User: The target is carbon monoxide dehydrogenase from a Deltaproteobacteria bacterium.

Target sequence: MIFDGKIDLDVPLQKAWDFLIDINKFSTCLPGIDEVKQIDDKTFDGMISANVGPISGKFNFRSTILESRPPEQMVVRTQGTDTVTKSTVNADMTVDLHSMSETKSQMDYKADVQIKGRLGILGDMVLRATATLILQEFTRRLRKGLGEQV

Starting minibinder sequence: SNSFAPAFFGSLIFVLYVLDYIYTAKKNGDKEAIKKVKEAAKKLKDPTAKKVLERAIELVEDDD

A model of the two together, with the target as the first chain:
């Protein structure tokens, strides 16, 4: 399943890039990454855990940087397993940044996501709607982090 | 980690967890389970996580 889009940013290209590579500035929809172990120059293992009332979840992942051309492009492959349902995620995300002016940039994203197992049964409509909600909130957070002085 | 990609996919998976839990509770007629999750979502300190979960729950509930 493919998600793509464009986000116009009121910041220079380099500032957008610096923000994207600093995950600590990205408050996620969920608590942050608990553990990260670098395997080699381009590969990271990690775990994300979160709790909402009676629900707790752990997502073990390996992320591989397939391409990094600062400050313009990053391609990341993420492979992960949730520990509760044993569902798997295989996803390639490409982010391209373009300078539109000295003060404006545009982020183009494309994610190709496959979810197999129990969580994949929820169907493409639920997956797309959920990804859209998360992208909307990430976009809002991104703009706030970059342009909070407004 | 030097990428936001893991955070995005981790968030996606966790929201799908919550939706699967609610969907199962809805099929079983377990309204108390649904209430507990909705109350927990309102108590989240992260405003982004709260908004995403509340909106995702509405999508599943509107599927009656």
């Amino acid at each position: 399943m493919i998600f793509d889009g464009k986000i116009d940013l009121d910041v220079p290209l380099q500032k957008a890039w610096d923000f994207l590579i600093d995950i600590n500035k990205f408050s996620t929809c969920l608590p942050g990454i608990d553990e990260v172990k670098q395997i080699d120059d381009k590969t990271f293992d990690g775990m994300i855990s979160a709790n909402v009332g009676p629900i707790s979840g752990k997502f073990n992942f390996r992320s591989t940087i397939l391409e990094s051309r600062p400050p313009e492009q990053m391609v990341v492959r993420t492979q992960g397993t949730d520990t509760v349902t044993k569902s798997t995620v295989n996803a390639d995300m490409t982010v391209d940044l373009h300078s539109m002016s000295e003060t404006k940039s545009q982020m183009d994203y494309k994610a190709d996501v496959q979810i197999k197992g129990r969580l994949g049964i929820l169907g493409d409509m639920v997956l797309r709607a959920t990804a859209t909600l998360i992208l909307q909130e990430f976009t809002r957070r991104l703009r706030k982090g970059l342009g909070e002085q407004v | 980690s030097n990428s936001f990609a893991p955070a995005f996919f981790g968030s996606l998976i966790f929201v799908l967890y919550v939706l699967d839990y609610i969907y199962t509770a809805k099929k079983n007629g377990d309204k108390e389970a649904i209430k507990k999750v909705k109350e927990a979502a309102k108590k989240l300190k992260d405003p982004t996580a709260k908004k995403v979960l509340e909106r995702a729950i509405e999508l599943v509930e509107d599927d009656d």

Reply: All the structures and effects discussed here come from computer predictions assessed at the binding interface, not from measurements.

User: What happens if the binder takes two swaps, serine 3 to leucine and valine 37 to isoleucine?

Reply: Ser3 only grazes target Leu20, Ile23, Met74 and Val76, while Val37 rests on target Pro54 and Ile55. The pair is predicted to be harmless but no help, so the starting design remains the parent sequence. Leu3 reaches target Ile23, Ile33, Val36 and Phe44, and Ile37 keeps the same partners. The added hydrophobic contact brings no clear gain.

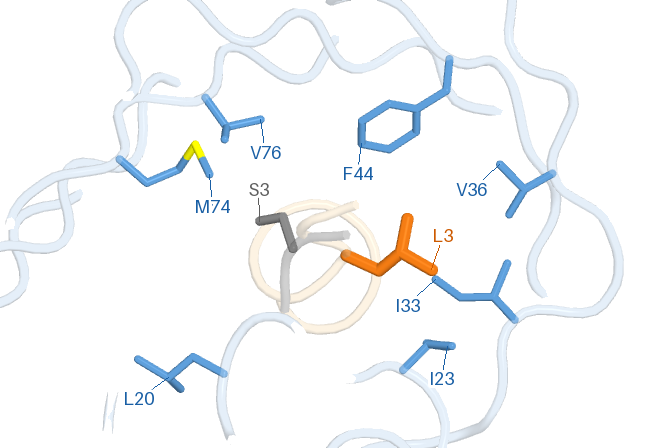
Binder serine 3 to leucine near target Ile23, Ile33, Val36 and Phe44, with the old side chain gray, the new one orange and target residues blue. Dashes in these pictures mark polar contacts in a single prediction; the description keeps to bonds found in a majority of the models.

User: How about alanine 5 to lysine with alanine 49 to leucine?

Reply: Ala5 sits against target Val76 and Met93, and Ala49 has no consistent partner. This variant underperforms in silico and is dropped. The model cannot place it reliably, but a charged lysine plausibly suits that nonpolar patch poorly.

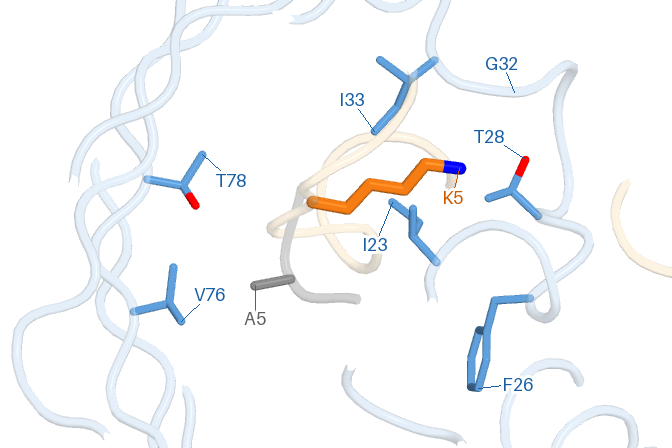
Binder alanine 5 to lysine, overlaid on the parent's pose, near target Ile23, Ile33 and Val76.

User: And alanine 5 to serine with phenylalanine 8 to tyrosine?

Reply: Ala5 touches target Val76 and Met93, while Phe8 nestles among target Met93, Ala131, Ile134, Leu135 and Phe138. The modelled interface is about as good as before, and the parent sequence stays. Ser5 keeps alanine's partners, and Tyr8 loses only Phe138. Both roughly preserve the original shape, which may explain why their hydroxyls are tolerated.

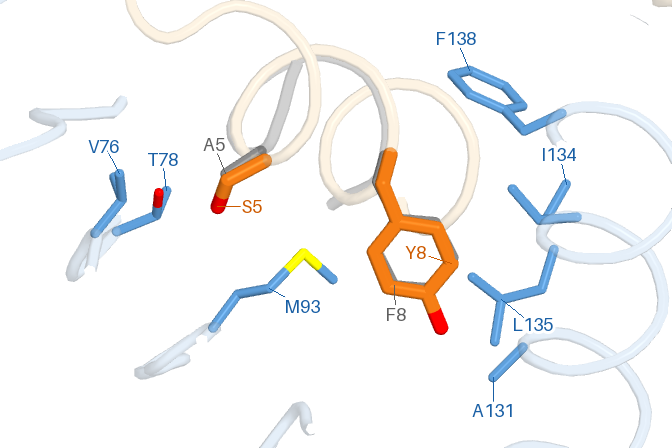
Binder phenylalanine 8 to tyrosine and alanine 5 to serine, near target Val76, Met93, Ile134 and Phe138.

User: What about leucine 12 to lysine and arginine 55 to lysine?

Reply: Leu12 lies against target Thr130, Ala131 and Ile134, and Arg55 against target Leu133. By the model, this variant is less likely to bind, so it is set aside. No dependable pose emerges. Position 55 keeps its charge, making the new charge at the largely nonpolar site of position 12 the likelier problem.

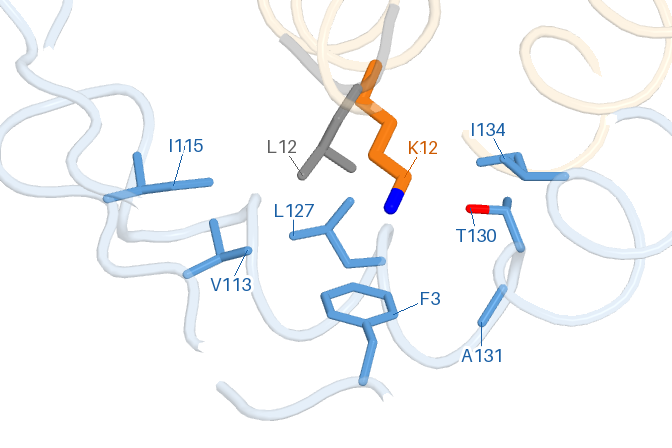
Binder leucine 12 to lysine, near target Thr130, Ala131 and Ile134.

User: Suppose we swap phenylalanine 14 to valine and leucine 53 to valine?

Reply: Phe14 covers target Ala50 and Val52, and Leu53 just brushes that same valine. The swaps are predicted to destabilize the complex and are not kept. The pose is too uncertain for contacts to explain this, though valine is shorter than either residue and generally less comfortable in a helix.

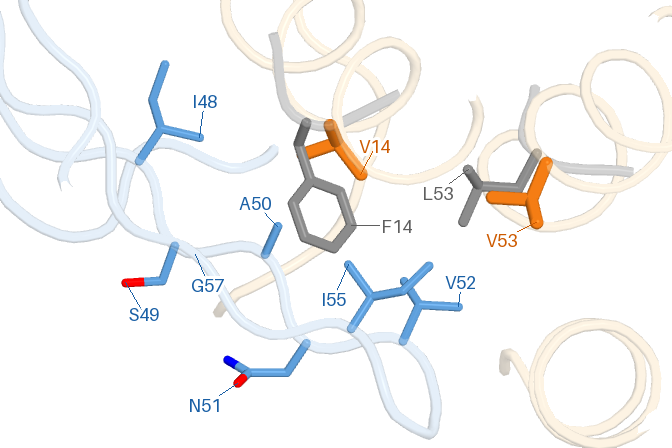
Binder phenylalanine 14 to valine and leucine 53 to valine, near target Ala50 and Val52.

User: What do phenylalanine 9 to tyrosine and arginine 55 to histidine do?

Reply: Phe9 contacts target Thr78, Ala91, Met93 and Val113, and Arg55 leans on target Leu133. The variant performs on a par with the parent sequence in silico and does not replace it. Tyr9 keeps those neighbors and adds target Phe59 and Val89, while His55 still meets Leu133. The site at position 9 seems to accommodate either ring.

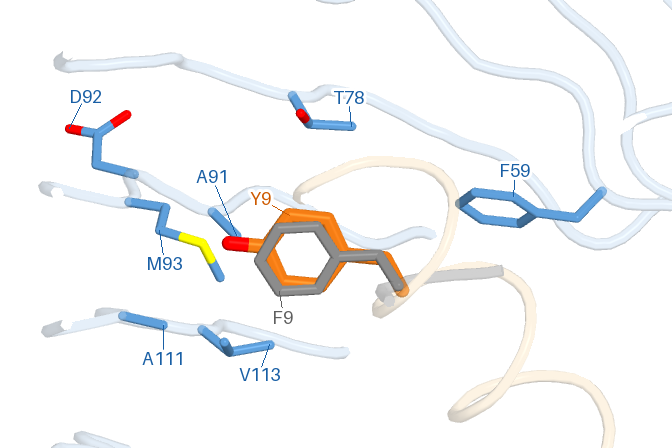
Binder phenylalanine 9 to tyrosine, near target Phe59, Thr78, Ala91, Met93 and Val113.

User: How does alanine 5 to isoleucine fare with proline 6 to glutamate?

Reply: Ala5 meets target Val76 and Met93, and Pro6 meets target Phe61 and Ser63. The modelled interface improves, and this variant becomes the parent sequence. Ile5 extends the contact to target Met74 and Val95, while Glu6 retains only Ser63. Binder Asn2 and Phe4 also gain backbone hydrogen bonds to target Ile23 and Leu20, respectively. Fuller hydrophobic packing and a resettled helix start could both contribute.

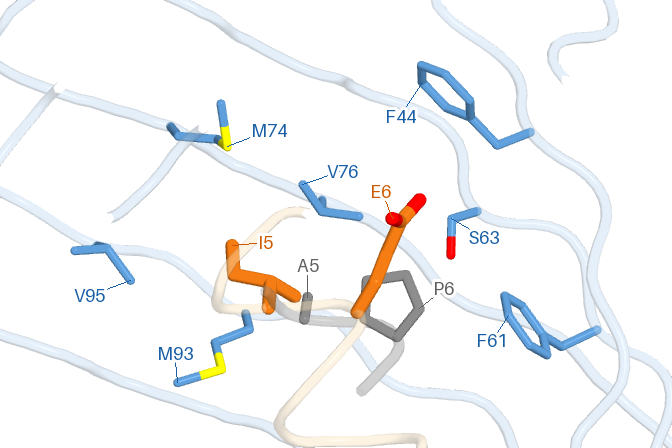
Binder alanine 5 to isoleucine and proline 6 to glutamate, near target Ser63, Met74, Val76, Met93 and Val95.

User: What about alanine 7 to isoleucine with threonine 48 to glutamate?

Reply: Ala7 touches target Ile23 and Phe138, and Thr48 hydrogen bonds to target Glu137 and Arg141. The pair is predicted to be harmful and is discarded. Ile7 adds target Thr28, but Glu48 loses both hydrogen bonds and puts a negative charge beside Glu137. Binder Lys51 also loses its salt bridge to that glutamate, so disrupted polar pairing is a plausible cause.

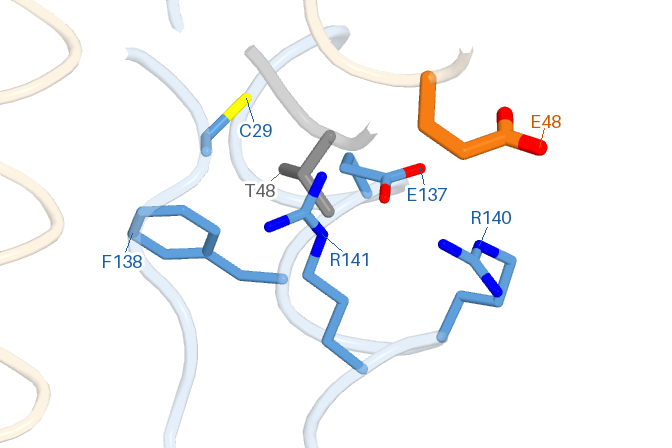
Binder threonine 48 to glutamate, near target Glu137, Arg140 and Arg141.

User: And leucine 12 to isoleucine with tyrosine 21 to phenylalanine?

Reply: Leu12 contacts target Thr130 and Ile134, and Tyr21 lies over target Pro54 and Ile55. This variant underperforms badly in silico, so the parent sequence stands. Phe21 keeps its partners, but Ile12 loses Thr130 and binder Asn2 loses its backbone hydrogen bond. Isoleucine's branching may fit poorly, although these modest changes hardly explain so large a drop.

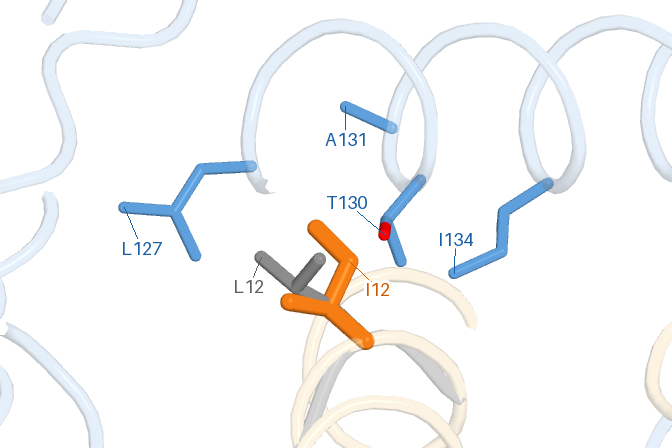
Binder leucine 12 to isoleucine, near target Thr130, Ala131 and Ile134.

User: What comes of phenylalanine 8 to serine and tyrosine 17 to lysine?

Reply: Phe8 is surrounded by target Phe3, Met93, Ala131, Ile134 and Leu135. Tyr17 lies among target Ala50, Gly57, Phe59, Thr85 and Leu119, hydrogen bonding to target Asp82 and the Lys58 backbone. The model finds this variant far less likely to bind, and it is dropped. It has no trustworthy pose, probably because two well-embedded rings disappear at once.

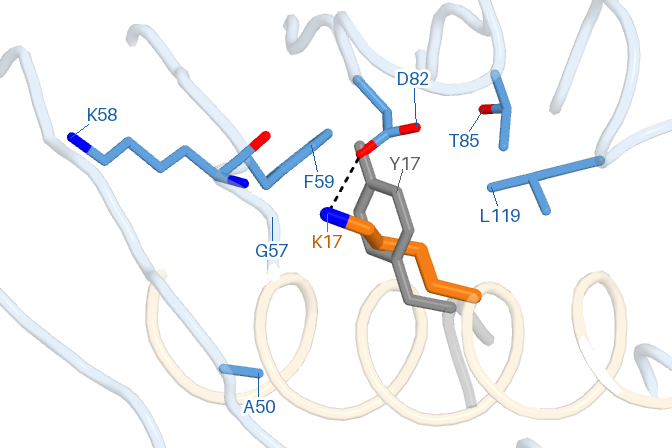
Binder tyrosine 17 to lysine, near target Lys58, Phe59, Asp82 and Leu119.

User: How about serine 3 to tryptophan with phenylalanine 14 to valine?

Reply: Ser3 skims target Leu20, Ile21 and Ile23, while Phe14 touches target Pro31, Ala50 and Val52. The modelled interface deteriorates, and neither swap is kept. Trp3 reaches target Phe19, Leu20, Phe26, Cys29 and Leu142 and hydrogen bonds to the target backbone, but binder Asn2 and Phe4 lose their backbone bonds. Val14 holds only Ala50. Tryptophan may displace its neighbors, though valine 14 has now appeared in two poorer variants.

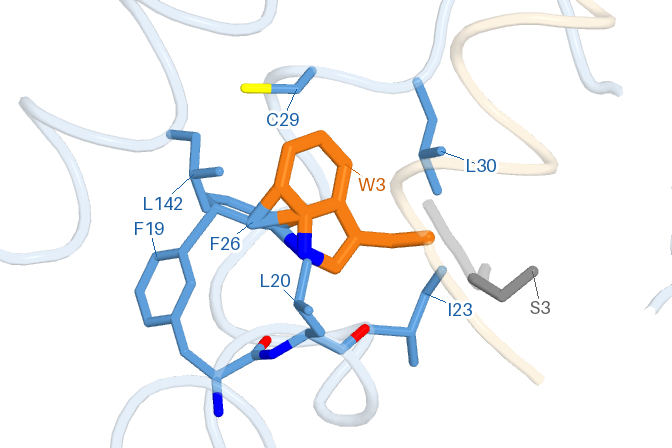
Binder serine 3 to tryptophan, near target Phe19, Leu20, Phe26 and Leu142.

User: What if we swap glutamate 6 to threonine and leucine 59 to alanine?

Reply: Glu6 touches target Ser63, and Leu59 is at the fringe of target Ala129 and Leu133. These swaps are predicted to destabilize the complex, so the parent sequence holds. Thr6 meets target Phe61 instead, Ala59 has no regular partner, and binder Asn2 loses its backbone bond. The helix start may be disturbed, but the contacts offer no firm explanation.

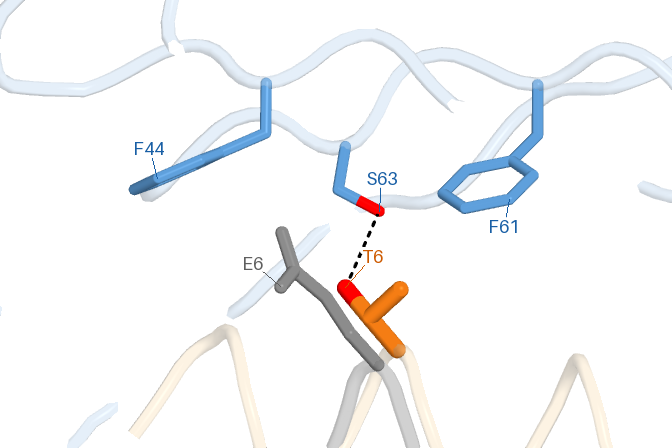
Binder glutamate 6 to threonine, near target Phe44, Phe61 and Ser63.

User: And phenylalanine 4 to leucine with leucine 19 to phenylalanine?

Reply: Phe4 sits among target Phe19, Leu20, Ile23, Met107, Leu135 and Phe138, with a backbone bond to Leu20. Binder Leu19 lightly touches target Leu122, Val126 and Thr130. The variant underperforms in silico and is set aside. The pose shifts, with Leu4 losing its backbone bond and meeting target Leu20, Met93, Val95 and Phe138. The binder's new Phe19 rests on Val126 and Thr130. Leucine may fill the pocket less well than a ring.

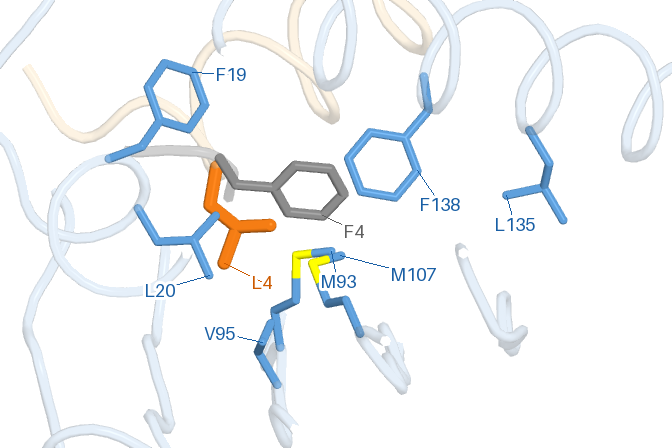
Binder phenylalanine 4 to leucine, near target Leu20, Met93, Met107 and Phe138.

User: What about phenylalanine 4 to valine and valine 52 to isoleucine?

Reply: Phe4 occupies that same hydrophobic pocket, and binder Val52 touches target Ile134 and Glu137. The pair is predicted to be very harmful and is discarded. Ile52 keeps both partners, whereas Val4 retains only target Leu20 and Phe138 and loses the backbone bond. An underfilled pocket is the likely reason.

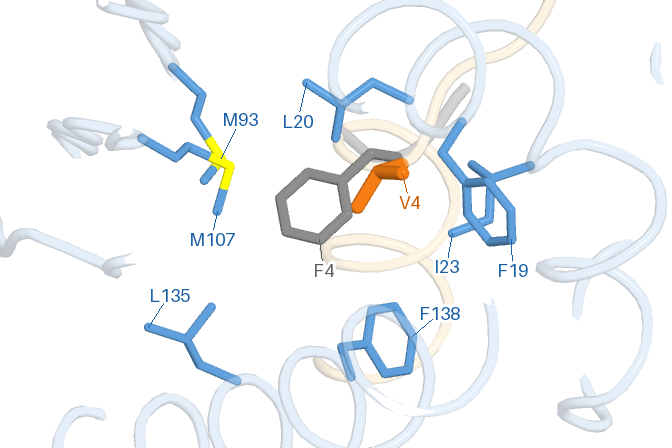
Binder phenylalanine 4 to valine, near target Leu20, Met107, Leu135 and Phe138.

User: How does alanine 49 to leucine do with aspartate 63 to glutamine?

Reply: In this parent sequence, Ala49 touches target Pro31, and Asp63 has no lasting partner. The variant outperforms it in silico and takes its place. Leu49 stays on Pro31, Gln63 grazes target Val126, and binder Tyr23 gains target Ile121. Such small changes do not clearly explain the gain. They do suggest that lysine 5 was the trouble when leucine 49 appeared earlier, though the parent has since changed.

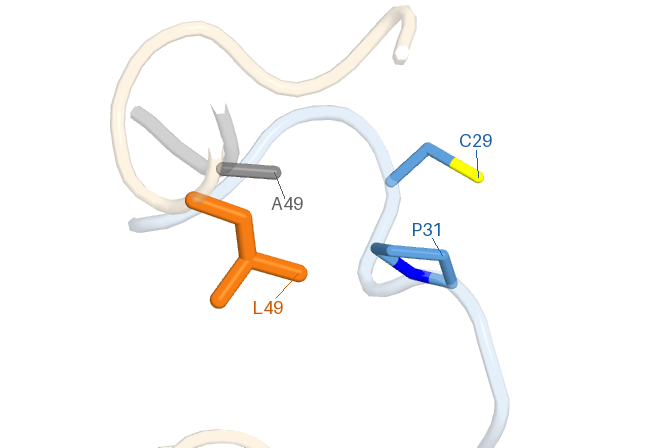
Binder alanine 49 to leucine, near target Cys29 and Pro31.

User: What happens with glycine 10 to serine and phenylalanine 14 to glutamine?

Reply: Gly10 makes only faint contact with target Ile33 and Ile48, and Phe14 rests on target Ala50 and Val52. Together the swaps are predicted to stabilize the complex, giving a new parent sequence. Both new residues hydrogen bond to the backbone of target Pro31. Ser10 also fits against target Pro31, Ile33 and Ile48, and Gln14 against Ile48 and Ala50. Satisfying that backbone group probably helps, and valine 14 has no side-chain donor to do so.

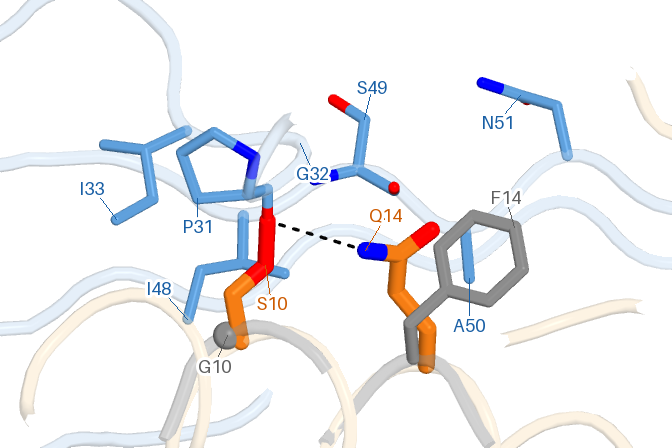
Binder phenylalanine 14 to glutamine and glycine 10 to serine, near target Pro31, Ile33, Ile48 and Ala50.

User: And phenylalanine 4 to leucine with phenylalanine 9 to alanine?

Reply: Phe4 now contacts target Leu20, Met93, Met107, Leu135 and Phe138, and Phe9 contacts target Ile48, Phe59, Phe61, Thr78, Val89 and Ala91. The modelled interface deteriorates sharply, so neither swap is kept. Leu4 holds only Phe138, and Ala9 scarcely reaches Ile48. Removing both rings probably hollows out the interface core.

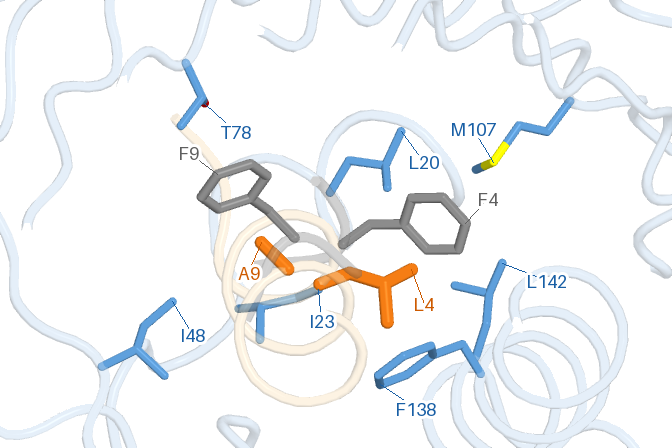
Binder phenylalanine 4 to leucine and phenylalanine 9 to alanine, near target Leu20, Ile48, Thr78 and Phe138.

User: What about phenylalanine 4 to isoleucine with glutamine 14 to glutamate?

Reply: Phe4 fills its pocket and bonds to the target Leu20 backbone, while Gln14 bonds to the target Pro31 backbone. By the model, this variant is much less likely to bind, and the parent sequence stays. Ile4 keeps its backbone bond and gains target Phe26, but loses Met93, Met107 and Leu135. Glu14 stays near Pro31 without the hydrogen bond, as expected when a charged carboxylate replaces an amide donor. Either loss could matter.

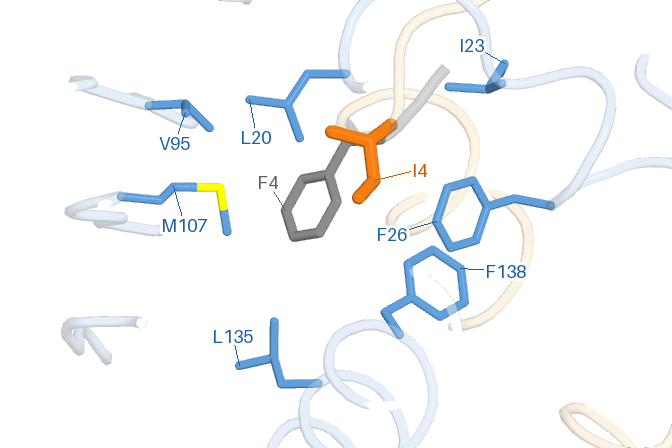
Binder phenylalanine 4 to isoleucine, near target Leu20, Phe26, Met107 and Phe138.

User: Which design comes out best?

Reply: The current parent sequence far outperforms the start in silico, with a confidently predicted interface. It carries Ile5, Glu6, Ser10, Gln14, Leu49 and Gln63.

Its sequence is: SNSFIEAFFSSLIQVLYVLDYIYTAKKNGDKEAIKKVKEAAKKLKDPTLKKVLERAIELVEDQD

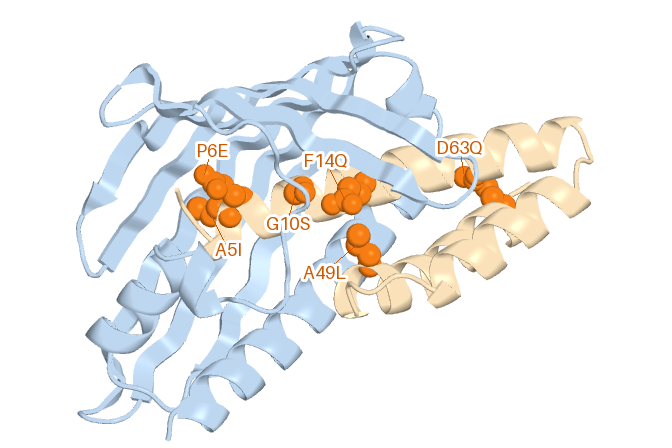
The whole final complex, with the target pale blue, the binder pale orange and side chains that differ from the start as orange spheres.

User: So what does this target want from a binder?

Reply: The predictions favor a first helix that carries most of the interface, with aromatic rings at binder positions 4, 8, 9 and 17. Phe4 fills the pocket by target Leu20, Met107 and Phe138, and every variant with a smaller residue there fares worse. Positions 8 and 9 tolerate tyrosine, while Tyr17 combines packing with a hydrogen bond to target Asp82. Isoleucine suits position 5 against target Val76 and Met93, and leucine suits position 12 against target Ile134.

Around this core, the model favors neutral hydrogen bond donors at binder positions 10 and 14, facing the target Pro31 backbone. Binder Asp20 and Thr24 engage target Arg118, though no swap tests them.

The predictions argue against shrinking the core rings, placing lysine at 5 or 12, valine or glutamate at 14, or glutamate at 48 beside target Glu137. Extra bulk at position 3 adds contacts without a predicted benefit. Because every variant pairs two swaps, each preference for a single position remains an inference.